# A nanobody interface with a HigA family antidote protein

The target was a HigA family addiction module antidote protein from Pseudomonadota.

Target sequence: MMHNPPHPGELLRDEVIGALDLSVTEAASRLAMSRVALSRVLNGKAGISPDLAVRLEQAGASTARAWLAMQANYDLWCAMQHKQPPVRRLQDATDETGTADAYGHA

Starting nanobody, numbered sequentially along the chain: QVQLVQSGGGLVQAGGSLRLSCAASVRLLSIIPMGWYRQAPGKQRELVADILFASYINYADSGKGRFTISRDNAKNTVYLQMNRLKPEDTAVYYCHADLGARRGGEAWGQGTQVTVSS

Co-folded model of the target and the binder:
Amino acid sequence: MMHNPPHPGELLRDEVIGALDLSVTEAASRLAMSRVALSRVLNGKAGISPDLAVRLEQAGASTARAWLAMQANYDLWCAMQHKQPPVRRLQDATDETGTADAYGHA
Amino acid sequence: QVQLVQSGGGLVQAGGSLRLSCAASVRLLSIIPMGWYRQAPGKQRELVADILFASYINYADSGKGRFTISRDNAKNTVYLQMNRLKPEDTAVYYCHADLGARRGGEAWGQGTQVTVSS
């Protein structure tokens, strides 16, 4: 997994929209979405939805699968940067549950 | 319609290096996903590396740290630099581009044999 991946909206802003010298208003019009909604994505305040990913492919900007993979990588990295509450294994390991320190030490 | 023409490959001793090249027949946008796969005899084809942007690259664990994918957009060419080769890297290597369903799906190169002797 990539360390500290960029938000895919930043790639859309810089590698697609900026490279084509489009205004945010014009890009939003072509992608059939509001300027406000697109701006949130480009500024990293909203993710690339599956609907937007499909529209980007239809508009000739990479593939929907690529945009969704980039979004998933970003989201996973963010989740890994903060503590999760204590969780228990969904399947007990019969041979590893024999010591108190195997799972309860924290 | 899009054709990927590979070059490079061959026989090399363990520890050696090779660079594979893959040139597209038409200009591909720098945002088109491209990559390298490999298939050893009797095994399934597996991803080696892919590149979406210069700053967005994925490597399979088997080659991580030894292999480097890069793209020269001016030449419509993607490269795979393979260092510190091992016998288990022996396979046919395939270049790949994901053009999306509306541009004809996927394109594959013809394959190039890489053989690493111990």

All structures and effects on binding were computed, and none has been tested experimentally.

## The three binding loops

The first variant combined G100L and A101K in the binder's CDR3, where G100 grazed target E57 and T63 and A101 made a backbone hydrogen bond to E57. Introduced into this binder, the pair was a large predicted setback. No reliable pose emerged; the loop may have needed glycine's flexibility or small size.

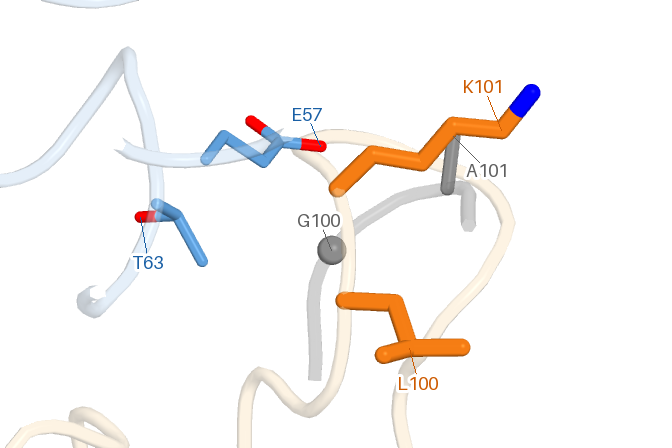
G100L and A101K laid onto the earlier pose near E57 and T63, with old side chains gray, new ones orange and target residues blue. In every panel, a dashed line is a polar contact in that particular model; the text counts only contacts that most of the models share.

I31V, L52T and Y56I altered CDR1 and CDR2. I31 lay against target A61 and bonded through its backbone to S62, L52 touched M70, and Y56 contacted M2, P6, L11 and M70 while hydrogen bonding to N73. Once these were introduced, the binder was predicted to be neither tighter nor weaker. In a shifted pose, T52 lost steady contact and I56 kept only M2 and M70, but V31 reached target E15, V16 and W67, and binder L29 met V16 and L20. These gains may have offset the losses. The starting design remained the incumbent.

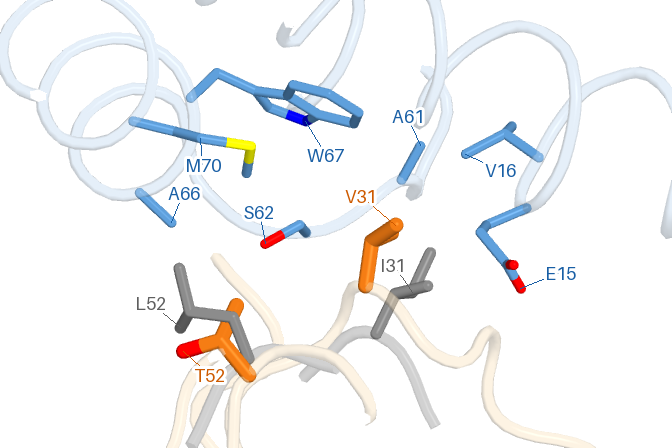
I31V and L52T near target E15, V16, A61, S62, W67 and M70.

F53N, D98N and G100R replaced a ring resting on target L11, E15, W67 and M70, an aspartate against T63, and the CDR3 glycine. Together they strongly disfavored predicted binding, leaving the pose uncertain. Asparagine was plausibly a poor match for the largely nonpolar patch beneath F53.

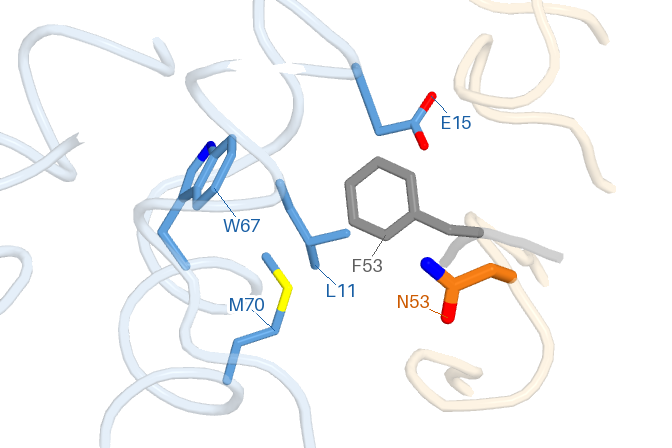
F53N beside target L11, E15, W67 and M70.

I31T, F53W and G100N changed the binder's contact with target A61, the same ring and the same glycine. The combination was a major setback for modeled binding. Without a dependable pose, the loss could not be assigned to any one mutation.

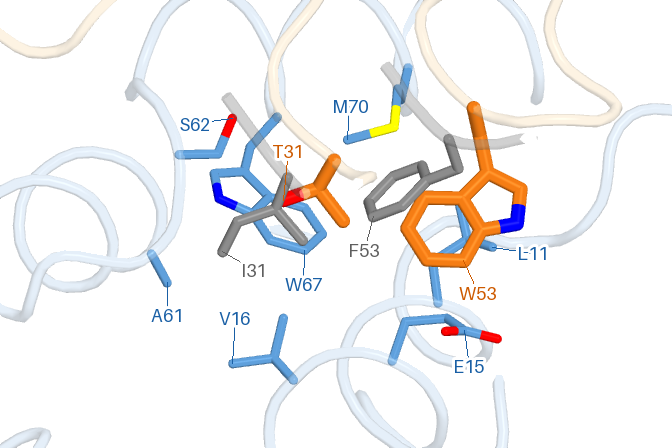
F53W and I31T near target L11, E15, A61, S62, W67 and M70.

P33S, I57R and R103F affected a proline seated on target T63 and residues that only brushed M2 and G60, respectively. With them, the binder was expected to be much weaker, and its placement was unresolved. Losing proline's rigidity may have loosened CDR1.

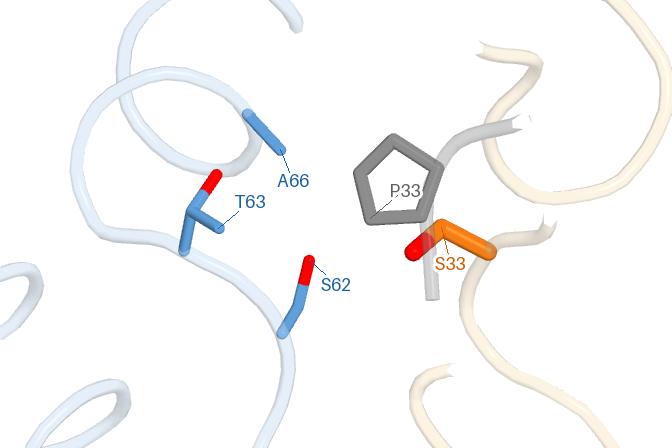
P33S beside target S62, T63 and A66.

## CDR2 and the surface around target M70

S55G, Y56N and D98P removed a glancing contact with target L11, the broadly engaged tyrosine and the aspartate on T63. These mutations weighed heavily against predicted binding. No trustworthy pose was found, perhaps because a smaller side chain at 56 coincided with changed backbone freedom in two loops.

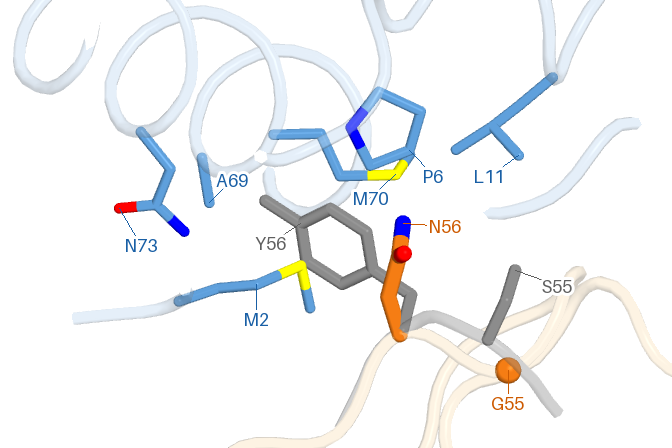
Y56N and S55G laid onto the earlier pose near target M2, P6, L11, M70 and N73.

P33Y, Y56I and R103W again replaced the proline on target T63, the tyrosine reaching N73 and the arginine near G60. The set was a severe computed setback, with no convincing pose. Since Y56I had been tolerated in other company, the two bulky new rings were the likelier cause.

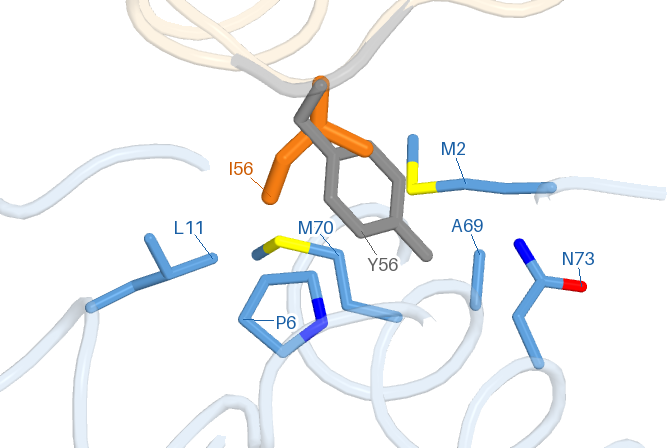
Y56I laid onto the earlier pose near target M2, P6, L11, M70 and N73.

L52T, F53W and A101T changed the leucine on target M70, the ring over L11 and W67, and the alanine bonded to E57. Once they were introduced, the binder was predicted to be tighter, and this variant became the incumbent. T52 and T101 kept their predecessors' contacts, while W53 covered target P6, L11 and E15. Binder L29 gained L20 and A61, and S30 bonded to E15, although I31 left A61 and Y56 exchanged its N73 bond for bonds to the target backbone. Tryptophan was thus acceptable at 53, but the gain could have come from the wider rearrangement.

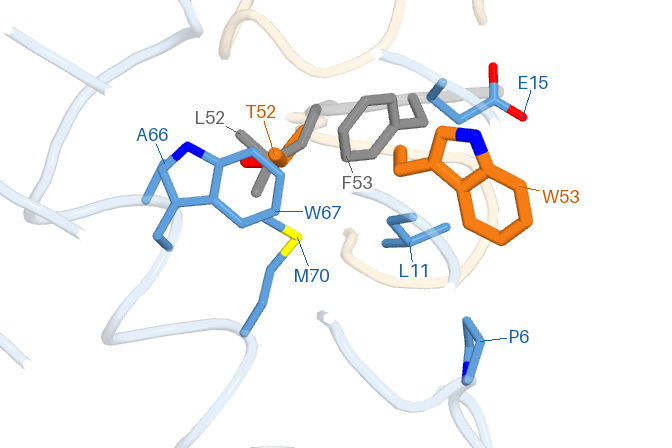
F53W and L52T near target P6, L11, E15, W67 and M70.

W53F and Y56V reduced both CDR2 rings. W53 lay on target P6, L11 and E15, and Y56 spanned P5, P6, L11, M70 and N73, bonding to the backbones of P6 and M70. The pair strongly disfavored modeled binding and gave no credible pose. Phenylalanine had served at 53 before, which cast suspicion on the short valine.

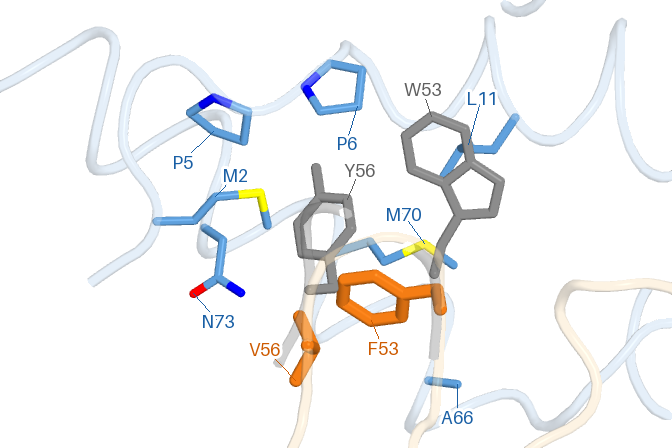
Y56V and W53F near target P5, P6, L11, M70 and N73.

## CDR1, CDR3 and the segment around target S62

I31N, W53F and L99I came next. I31 then touched target E15, V16, S62 and W67, W53 covered P6, L11 and E15, and L99 skimmed S62 and T63. Introduced into the incumbent, they were a predicted improvement and were carried forward. The pose shifted, placing F53 on target L11, E15, V16, W67 and M70. N31 kept only the backbone bond to S62, and I99 remained peripheral. Binder L29 and S30 gave up their recent gains, but S30 formed backbone-to-backbone bonds with G60 and S62, and I32 met T63. A polar residue at 31 may have freed CDR1 to align with the target's main chain.

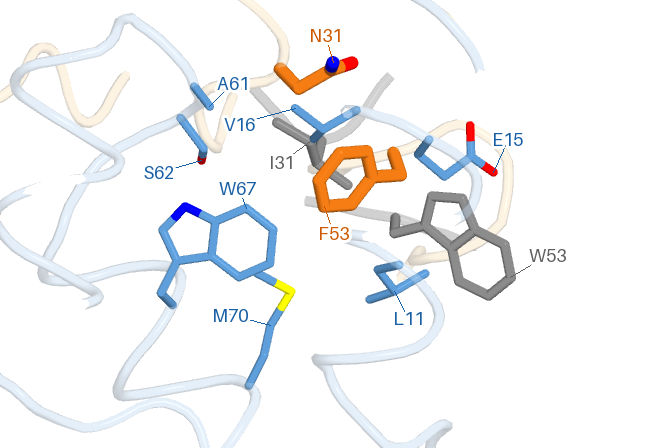
W53F and I31N near target L11, E15, V16, S62, W67 and M70.

N58I, D98W and T101R replaced a residue marginally near target M2, an aspartate that now hydrogen bonded to T63 and formed a salt bridge with R65, and a threonine bonded to E57 through both backbone and side chain. The resulting binder was predicted to be far weaker, with an indeterminate pose. Tryptophan could not supply the salt bridge, and both large side chains may have crowded CDR3.

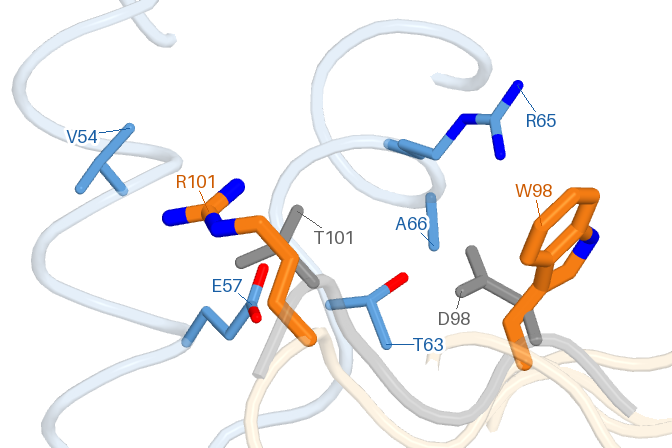
D98W and T101R near target E57, T63 and R65.

N31D, Y56S and G105N altered residues with backbone bonds to target S62 (N31) and R65 (G105), along with the tyrosine, again bonded to N73. They sharply disfavored computed binding, and no pose was secure. Serine offered little surface for packing, and aspartate might have been repelled by target E15.

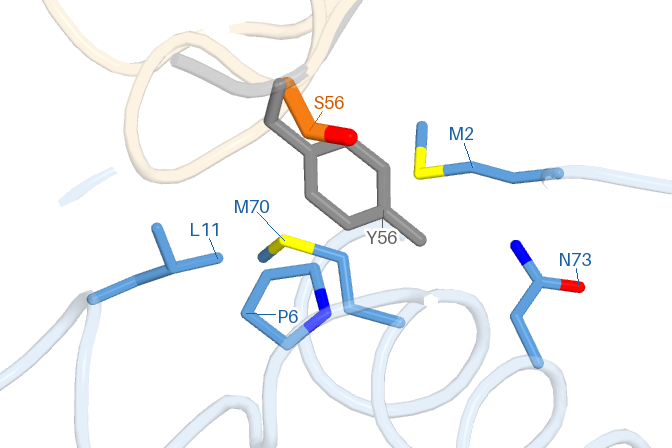
Y56S laid onto the earlier pose near target M2, P6, L11, M70 and N73.

N31I, I99L and T101A restored starting residues at the sites facing target S62, T63 and E57, respectively. This reversion was a large setback for predicted binding. I31 regained A61 and L99 stayed marginal, but A101 lacked the side-chain bond to E57. Binder S30 lost both main-chain bonds, and I32 left T63. These hydrogen bonds were apparently worth more than the recovered packing.

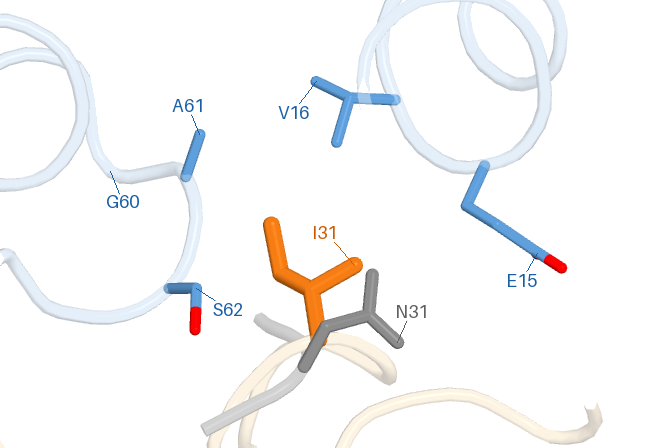
N31I beside target E15, V16, G60, A61 and S62.

## The patch around target W67 and its neighbors

F53L and G100L replaced the ring spanning target L11, E15, V16, W67 and M70 and the glycine near E57 and T63. With both present, the binder was modeled as much weaker and could not be placed reliably. Every variant lacking G100 had behaved this way, although none changed it alone.

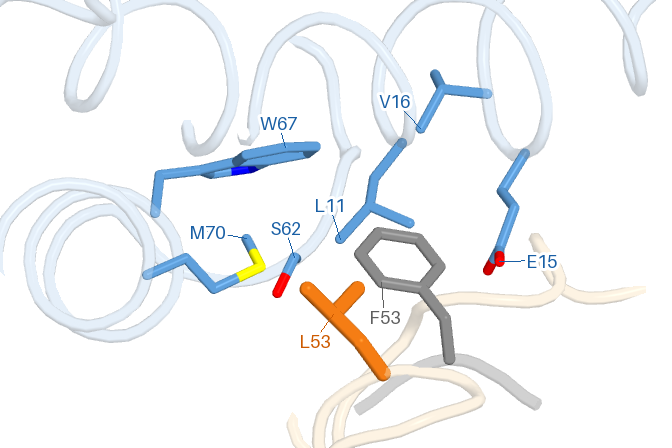
F53L near target L11, E15, V16, W67 and M70.

F53L recurred with I57M and I99Y, at positions only lightly touching target M2 and T63. The combination markedly disfavored predicted binding. M57 and Y99 remained marginal, while L53 held L11, E15 and M70 but missed V16 and W67. Binder D98 also lost T63, and G105 its bond to R65. Leucine probably covered too little of the patch, and Y99 may have disturbed CDR3.

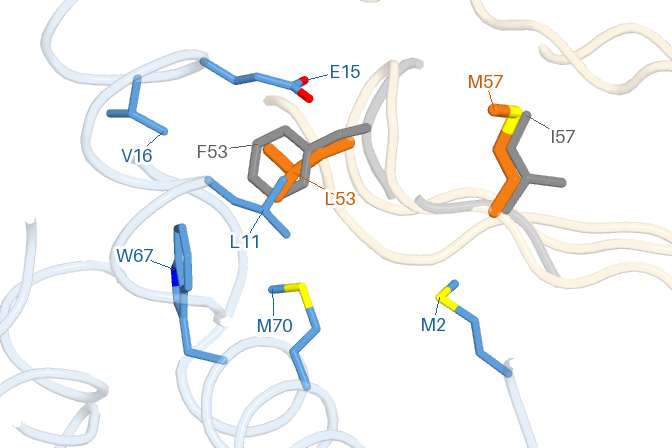
F53L and I57M near target M2, L11, E15, V16, W67 and M70.

I32N and T52I changed an isoleucine against target S62 and T63 and a threonine on M70. Introduced together, they improved predicted binding and gave a new incumbent. I52 reached A66 as well as M70, suggesting that a larger aliphatic side chain suited this nonpolar helix face. N32 made little contact, but binder L29 settled on S62 and P33 on T63, so either mutation could have contributed.

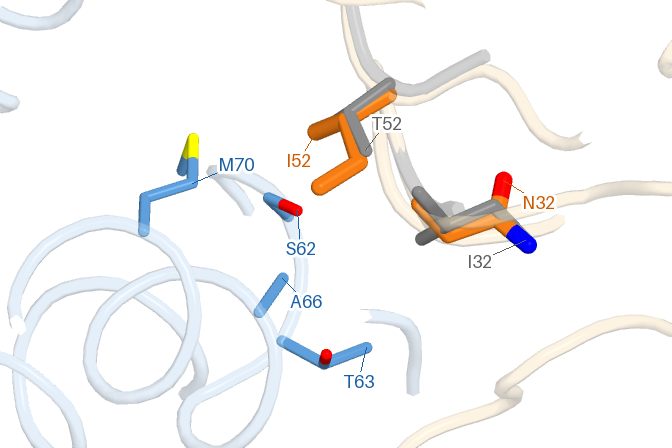
T52I and I32N near target S62, T63, A66 and M70.

N31H, D98V and G100R replaced the asparagine bonded to target S62, the aspartate engaging T63 and R65, and the glycine near E57. The binder was then expected to be far weaker, and its pose was in doubt. Trading an acid for valine while adding arginine may have made CDR3 a poor partner for the positive R65.

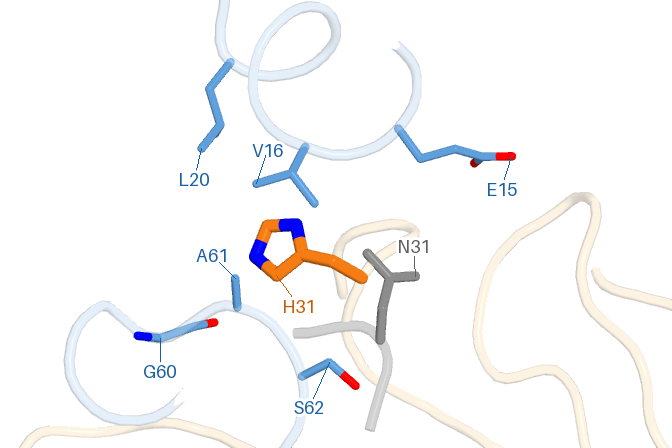
N31H near target E15, V16, G60, A61 and S62.

N32Q, I52F and Y56D altered a faint contact with target S62 and T63, the isoleucine on A66 and M70, and the tyrosine stretching from M2 to N73. They strongly disfavored modeled binding and yielded no dependable structure. Aspartate would have put a charge against nonpolar residues, and phenylalanine may have been too bulky at 52.

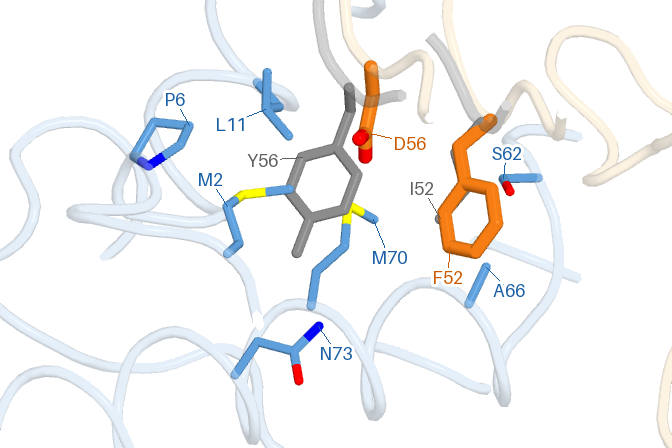
Y56D and I52F near target M2, P6, L11, A66, M70 and N73.

N31I, Y56N and I99L changed the residue bonded to target S62, the same tyrosine and a residue skirting T63. They were a substantial predicted setback. In a shifted pose, N56 kept M70 and the N73 bond but lost M2, P6 and L11. I31 spread onto L11, V16, W67 and M70, while binder L29 moved from G60 and S62 to A61, and S30 traded its G60 bond for one to E15. The added packing apparently could not replace the tyrosine ring and the earlier CDR1 alignment.

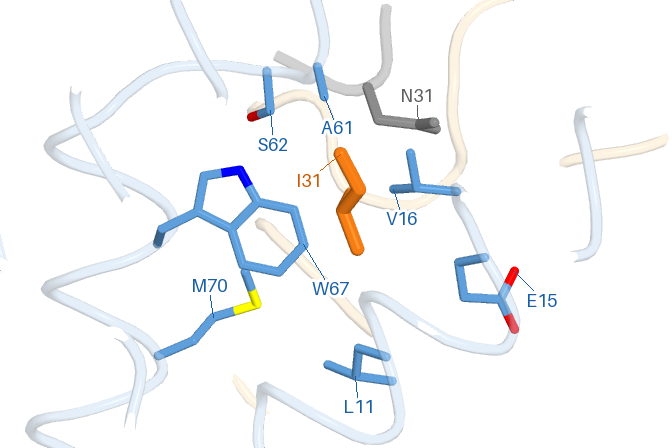
N31I near target L11, V16, S62, W67 and M70.

## What the predictions favored

The best design carried I31N, I32N, L52I, L99I and A101T. It was predicted to bind far better than the starting nanobody, in a confidently modeled complex.

Final sequence: QVQLVQSGGGLVQAGGSLRLSCAASVRLLSNNPMGWYRQAPGKQRELVADIIFASYINYADSGKGRFTISRDNAKNTVYLQMNRLKPEDTAVYYCHADIGTRRGGEAWGQGTQVTVSS

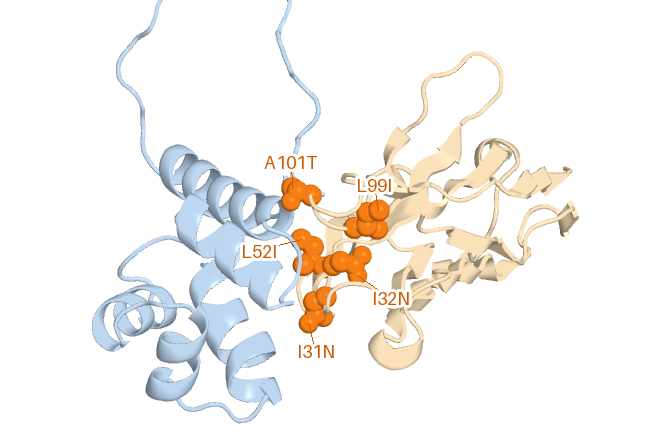
The final complex, with the target pale blue, the binder pale orange and side chains differing from the start as orange spheres.

The predictions favored a nonpolar CDR2 face: an aromatic ring at 53 over target L11, V16 and W67, isoleucine at 52 on A66 and M70, and tyrosine at 56 covering M2, P6 and L11 while bonding to N73. In CDR1 they favored backbone bonds from S30 and N31 to the target's G60–S62 segment, with P33 on T63. In CDR3 they favored polar partners, aspartate at 98 for target T63 and R65 and threonine at 101 for E57.

Because mutations were always combined, these preferences remained inferences. The changes to avoid, on these predictions, were replacing P33, D98 or G100, removing the ring at 53, placing a small polar or charged residue at 56, and adding hydrophobic contact at 31 at the expense of CDR1's backbone bonds.